The starting design is a 90-residue minibinder against a HigA family addiction module antidote protein from an unclassified Stenotrophomonas.

Target sequence: MSTISRTIIYPTPREHPGKVLLANYMKPLRLSVRHLACCLNVSRGRLDAVVRGRSGIDPHLSLRLGRHFRHPPLYWFELQNAYDIELAYRVYGPSVDLVRPRAYW

Starting design: MELSREERELVESVRRLYAKVEEAMRRGDVSDEELAELFDEGNRYRAAFVDYLEAHPEAAEKLREEAFKLVASLIIINLEKLKNILEKAQ

Predicted starting complex, target first:
Amino acid sequence: MSTISRTIIYPTPREHPGKVLLANYMKPLRLSVRHLACCLNVSRGRLDAVVRGRSGIDPHLSLRLGRHFRHPPLYWFELQNAYDIELAYRVYGPSVDLVRPRAYW
Amino acid sequence: MELSREERELVESVRRLYAKVEEAMRRGDVSDEELAELFDEGNRYRAAFVDYLEAHPEAAEKLREEAFKLVASLIIINLEKLKNILEKAQ
């Protein structure tokens, strides 16, 4: 698997965005929580909770991640919102699954 | 009641958070510190909610309303944080 050479933008993930940060950026770049927290000027505890999926990515952290990794400023915030919407959606999922996708525009 | 003690605790915590968020938005004078406190509270409740539903998937339907209140609270808190960032930008 090559995580560095991917050109795919991203799937709609069911994973917490902090776990995406860990798996797709920190591990390939060998960035520890301590080192990245220092680079982002955030506490190690804050970042640790995020990468473990215990805390969400707020707009402040999204801006810092975007600056550091050269992503759009709200990229990580949008991943967090998608995760949270899917959490709420799981409760309604069966009724939504009955709606058929439109075959044409 | 139909709710277990643990389920009642989850429901009560989410209801308290939702009420705090509603009151804060109605008041309109929400500090960054208050938003940070609400954010931390919301993260704890989301983690507990996810942990509980993974252990008890059958509870999803009876906790449906609280799941929506929790997600709504988190989104409102974060949109207010974003608004404050944008208002401070020069």

The binder meets the target with its second and third helices. On helix 2, Asn43 hydrogen-bonds to a target loop, while Arg46 and Asp51 form salt bridges with target Asp84 and Arg54, respectively. Helix 3 stretches from target Val91 and Tyr92 to a patch around target Pro59. All structures and binding outcomes here are computed, not measured. Each step makes one or two swaps in the parent sequence, the best design so far.

Rate A67Y: helps, hurts, or neutral?

Result: It is predicted to hurt badly. Binder Ala67, on helix 3, only grazes target Val91, and with tyrosine there the binder cannot be placed reliably. The ring is probably too large for the space.

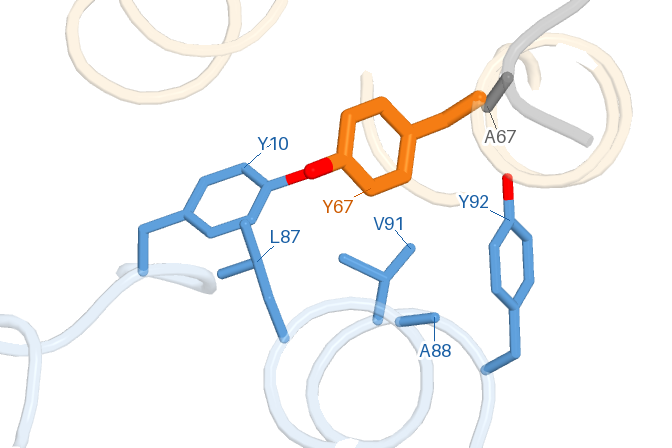
A67Y near target Leu87, Ala88, Val91 and Tyr92, with the old side chain gray, the new one orange and target residues blue. The close-ups each come from a single predicted structure, whose polar contacts are dashed; only those that persist from model to model count as bonds in the text.

Does V50I reduce the binder's affinity for the target?

Result: Yes, predicted affinity falls. On helix 2, binder Val50 rests against target Leu87. Isoleucine keeps that contact and also reaches target Tyr83, so the contacts do not explain the loss.

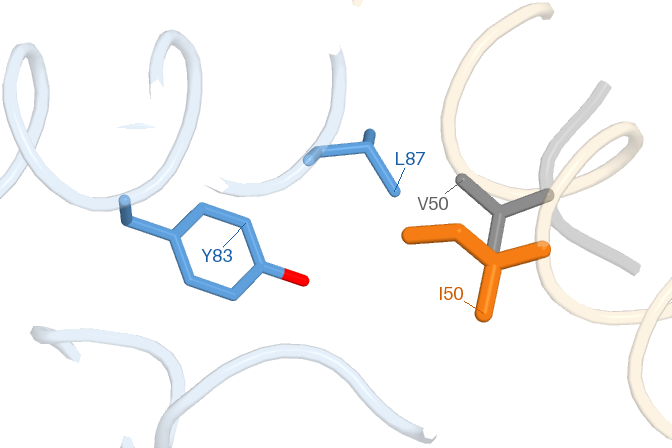
V50I beside target Tyr83 and Leu87.

What's the binding verdict on N43Q with R64M?

Result: Unfavorable, with much weaker predicted binding. In the parent sequence, Asn43 hydrogen-bonds to target Ser55 and the Gly56 backbone, and binder Arg64 lies against target Val91 and Tyr92. Lengthening the amide and removing the charge leaves no dependable bound arrangement, and this step cannot separate the two effects.

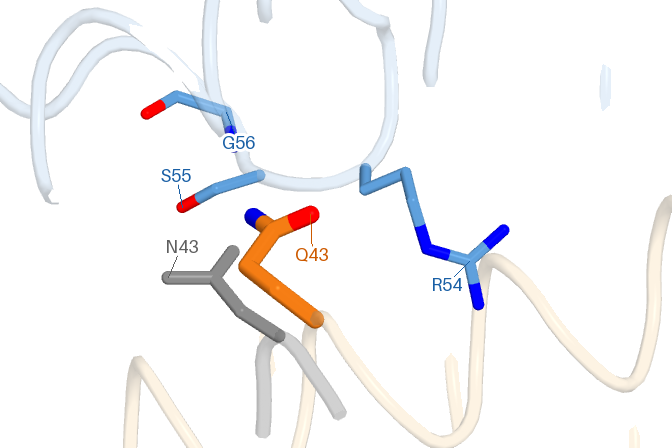
N43Q beside target Arg54, Ser55 and Gly56.

Is the F39D variant worth pursuing for binding?

Result: No, it is predicted to bind far worse. Binder Phe39, on helix 2, leans on target Arg46 and Asp58. Aspartate gives up that packing and puts a negative charge close to Asp58, which probably repels it.

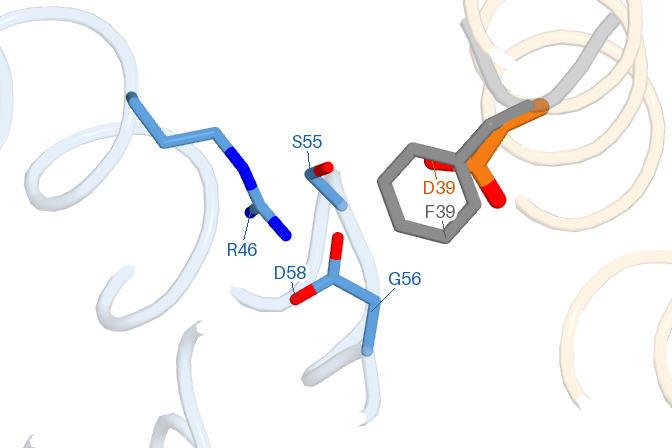
F39D among target Arg46, Ser55, Gly56 and Asp58.

How does L82F look for binding?

Result: Poor; computed binding deteriorates. Binder Leu82, on helix 3, touches target Pro59 and Leu74. Phenylalanine keeps only Pro59, and binder Asn78 loses touch with target Asp58. A rigid ring may fit this patch less well than leucine.

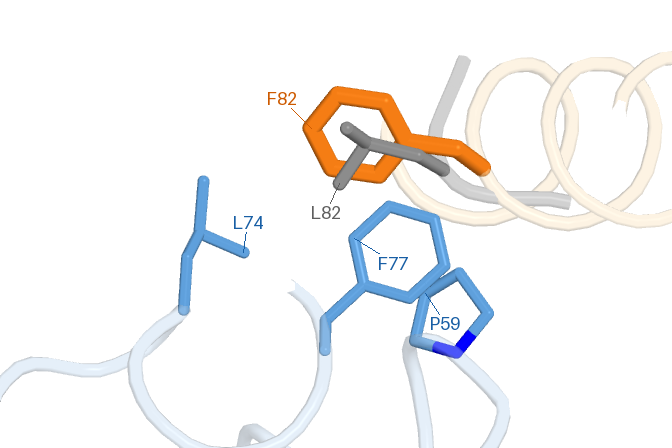
L82F with target Pro59, Leu74 and Phe77.

Which direction does binding move with D32E?

Result: Upward, in the prediction, and D32E joins the parent sequence. Neither aspartate nor the longer glutamate holds a steady target contact from this helix 2 position, so the contacts offer no explanation. Binder Leu82 loses target Leu74 here too, which suggests that contact is dispensable.

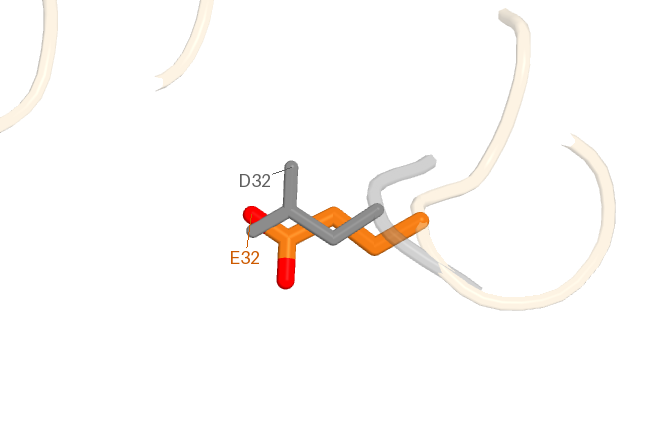
D32E, with no target residue close enough to be drawn.

Rate A55R with K81M: helps, hurts, or neutral?

Result: The pair hurts predicted binding. Binder position 55, on helix 2, has no lasting target contact before or after. On helix 3, Met81 lies against target Asp58 and Pro59 as lysine does, but cannot form the salt bridge to Asp58. Binder Asn78 also loses both of those neighbors. The missing charge pair is a plausible cause, though untested alone, and new packing elsewhere does not rescue the design.

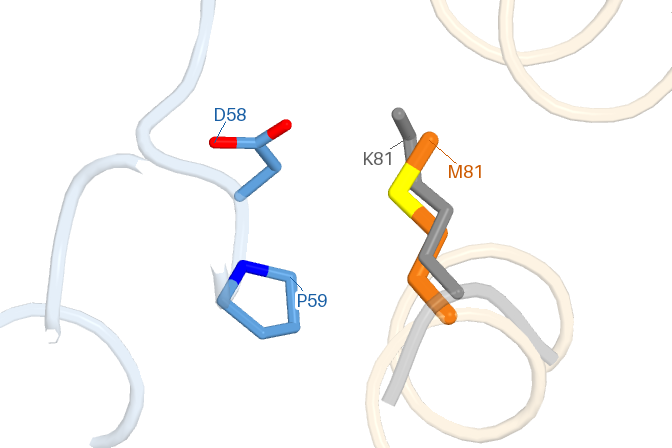
K81M beside target Asp58 and Pro59.

Does A67V reduce the binder's affinity for the target?

Result: No, it raises the predicted affinity and is carried forward. Where binder Ala67 hardly reaches target Val91, valine settles against both Leu87 and Val91. It appears to fill a hydrophobic gap too tight for tyrosine.

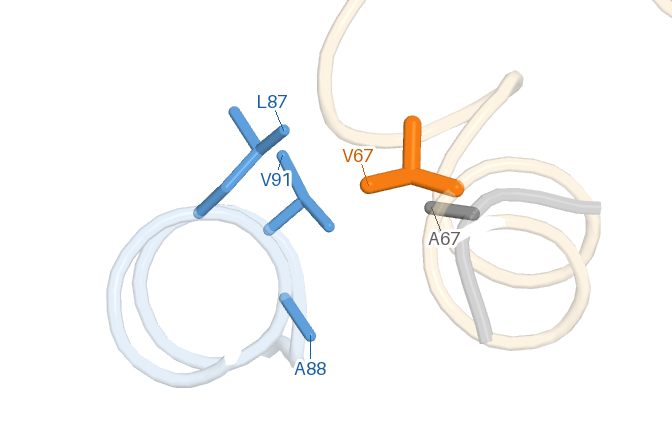
A67V with target Leu87, Ala88 and Val91.

What's the binding verdict on R64V with I85A?

Result: Unfavorable; modelled binding is much weaker. Binder Arg64 touches target Val91 in this parent sequence, and valine keeps that and adds Tyr92. Farther along helix 3, binder Ile85 nestles against target Pro59, His60 and Leu63, whereas alanine merely brushes Pro59. Uncovering that patch is probably costly, but the loss of arginine may also contribute.

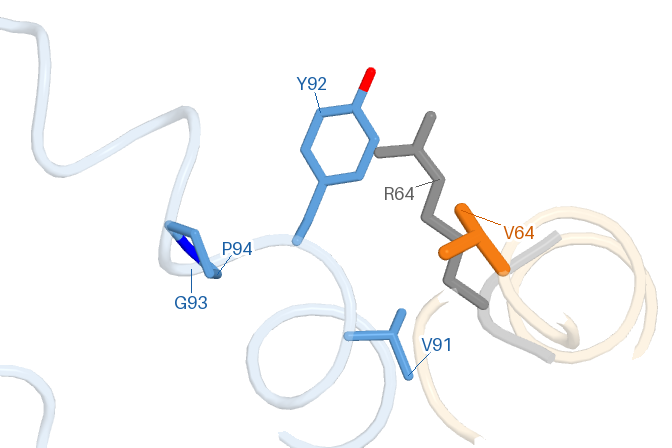
R64V near target Val91, Tyr92, Gly93 and Pro94.

Is the variant with L74N and L82W worth pursuing for binding?

Result: No, it is expected to bind far worse. In the parent sequence, binder Leu74 on helix 3 skims target Asp84, and binder Leu82 sits on target Pro59. The variant yields no trustworthy complex. Tryptophan may crowd a site where phenylalanine also fares poorly, and asparagine may weaken the helix.

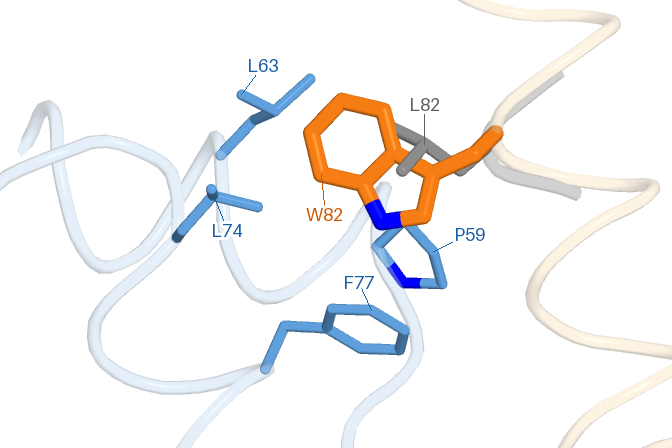
L82W among target Pro59, Leu63, Leu74 and Phe77.

How does R64M alone look for binding?

Result: Poor, with predicted binding reduced. Methionine keeps the contact that binder Arg64 makes with target Val91 and adds Tyr92, so lost packing is not the explanation. Arginine's charge may matter, although it shows no salt bridge to the target.

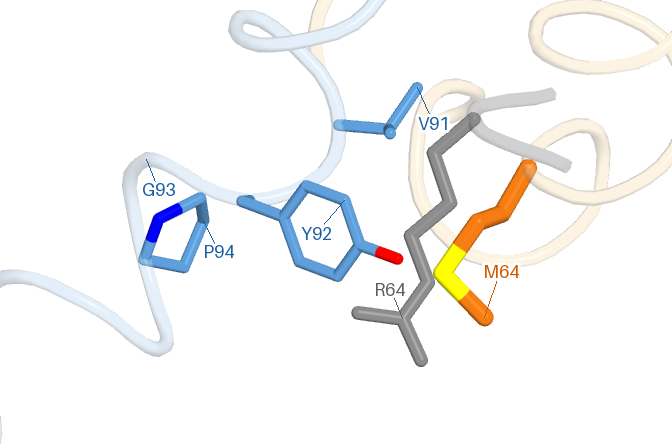
R64M near target Val91, Tyr92, Gly93 and Pro94.

Which direction does binding move with R46Y and V50W?

Result: Sharply downward, as computed. Binder Arg46 pairs with target Asp84, and binder Val50 meets target Leu87. With large aromatics on these adjacent turns of helix 2, no convincing binding position emerges. The lost salt bridge, the added bulk or both could be responsible.

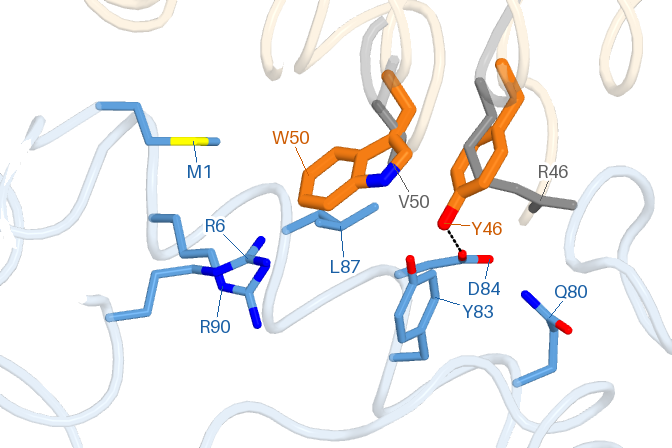
R46Y and V50W near target Gln80, Tyr83, Asp84, Leu87 and Arg90.

Rate N43S with V67M: helps, hurts, or neutral?

Result: About neutral in the prediction, so the parent sequence stays. Binder Ser43 still touches target Ser55 but lacks asparagine's hydrogen bonds to the loop. Binder Met67, long but flexible, meets target Leu87 and Val91 as valine does. Both swaps may be tolerated, or one may offset the other.

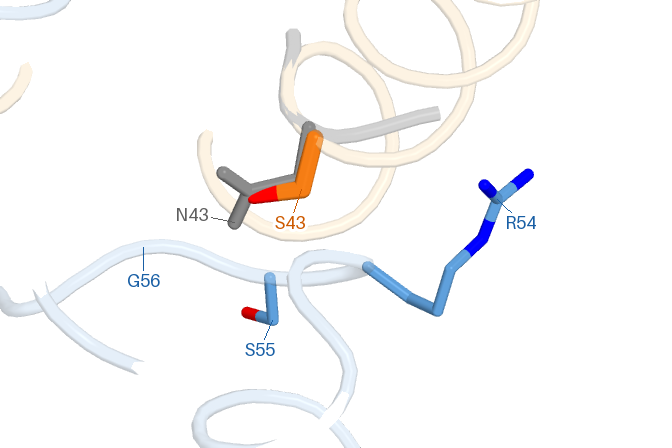
N43S beside target Arg54, Ser55 and Gly56.

Do F39W and N78Q together reduce the binder's affinity for the target?

Result: No, they raise the computed affinity, and both are kept. Binder Trp39 stays against target Asp58 and trades target Arg46 for Gly56. On helix 3, Gln78 retains target Asp58 and Phe77, gives up Pro59 and gains a hydrogen bond to the Ile57 backbone, plausibly through its longer reach. Binder Ile75 now meets target Asn81, and binder Leu82 meets target Phe77. Neither swap can be credited alone.

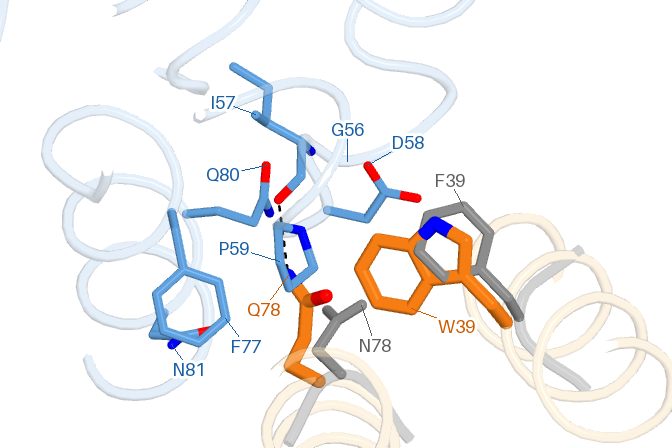
N78Q and F39W around target Gly56, Ile57, Asp58, Pro59 and Phe77.

What's the binding verdict on I85R?

Result: Unfavorable, with far weaker binding predicted. Binder Ile85 covers target Pro59, His60 and Leu63, while arginine keeps only His60. Binder Val67 also loses target Leu87. This largely nonpolar patch seems to need a substantial hydrophobic partner, in line with the step containing I85A.

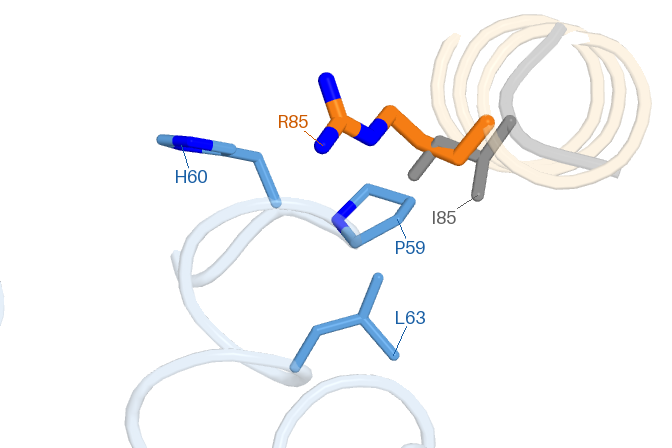
I85R with target Pro59, His60 and Leu63.

Is the R64K variant worth pursuing for binding?

Result: Not for binding, which is predicted to be about unchanged, so arginine stays. Binder Arg64 now touches target Val91 and Tyr92, and lysine only Val91. Since lysine holds level where methionine falls back, a positive charge may count for more here than the Tyr92 contact.

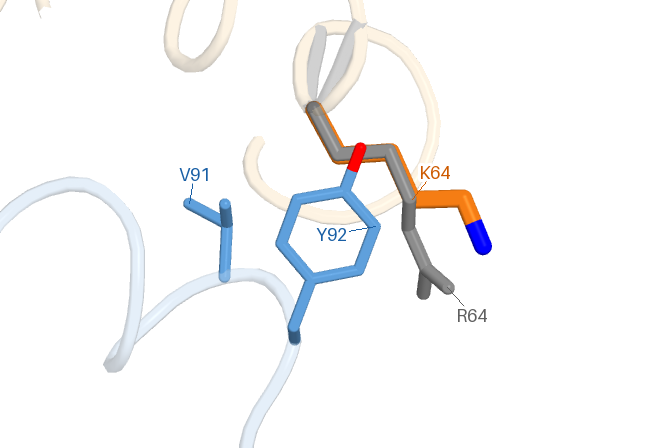
R64K beside target Val91 and Tyr92.

How do V50F and D51F together look for binding?

Result: Poor; modelled binding declines. Binder position 50 shifts from target Leu87 to Tyr83. Binder position 51 loses its salt bridge with target Arg54 and finds no stable contact in its place. Either change could account for the decline.

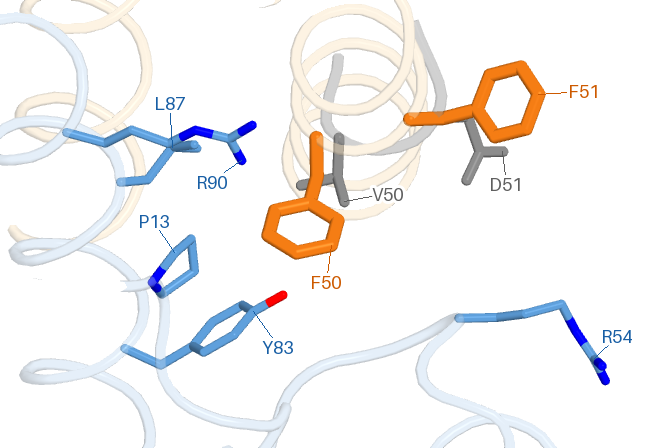
V50F and D51F near target Arg54, Tyr83, Leu87 and Arg90.

The best design carries D32E, F39W, A67V and N78Q. It is predicted to bind far better than the starting design, and its interface is modelled with confidence.

Final design: MELSREERELVESVRRLYAKVEEAMRRGDVSEEELAELWDEGNRYRAAFVDYLEAHPEAAEKLREEVFKLVASLIIIQLEKLKNILEKAQ

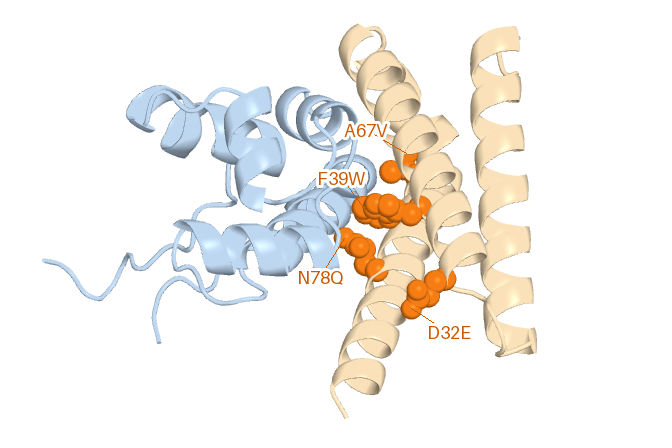
The whole final complex, with the target pale blue, the binder pale orange and the side chains that differ from the start as orange spheres.

What does this target want from a binder? Along helix 3, the predictions favor hydrophobic side chains of moderate size: Val67 against target Leu87 and Val91, Leu82 against target Pro59 and Phe77, and Ile85 over target Pro59, His60 and Leu63. Binder Phe68, Val71 and Ile75 complete that face but are untested. On helix 2, Val50 against target Leu87 does better than every variant with a larger residue there.

Around the target loop from Ser55 to Asp58, the predictions favor binder Trp39 and Gln78 as a pair, supplying a broad ring and a hydrogen bond to the backbone. Binder Asn43 also bonds to this loop, though serine is tolerated alongside V67M. The favored design keeps salt bridges from binder Arg46, Asp51 and Lys81 to target Asp84, Arg54 and Asp58, respectively, although each is removed only in a double swap. At binder position 64, arginine or lysine serves.

The predictions disfavor a negative charge beside target Asp58, aromatic rings at binder positions 50, 67 and 82, and arginine or probably alanine at binder position 85. Extra contacts alone, as V50I and R64M show, do not ensure stronger predicted binding.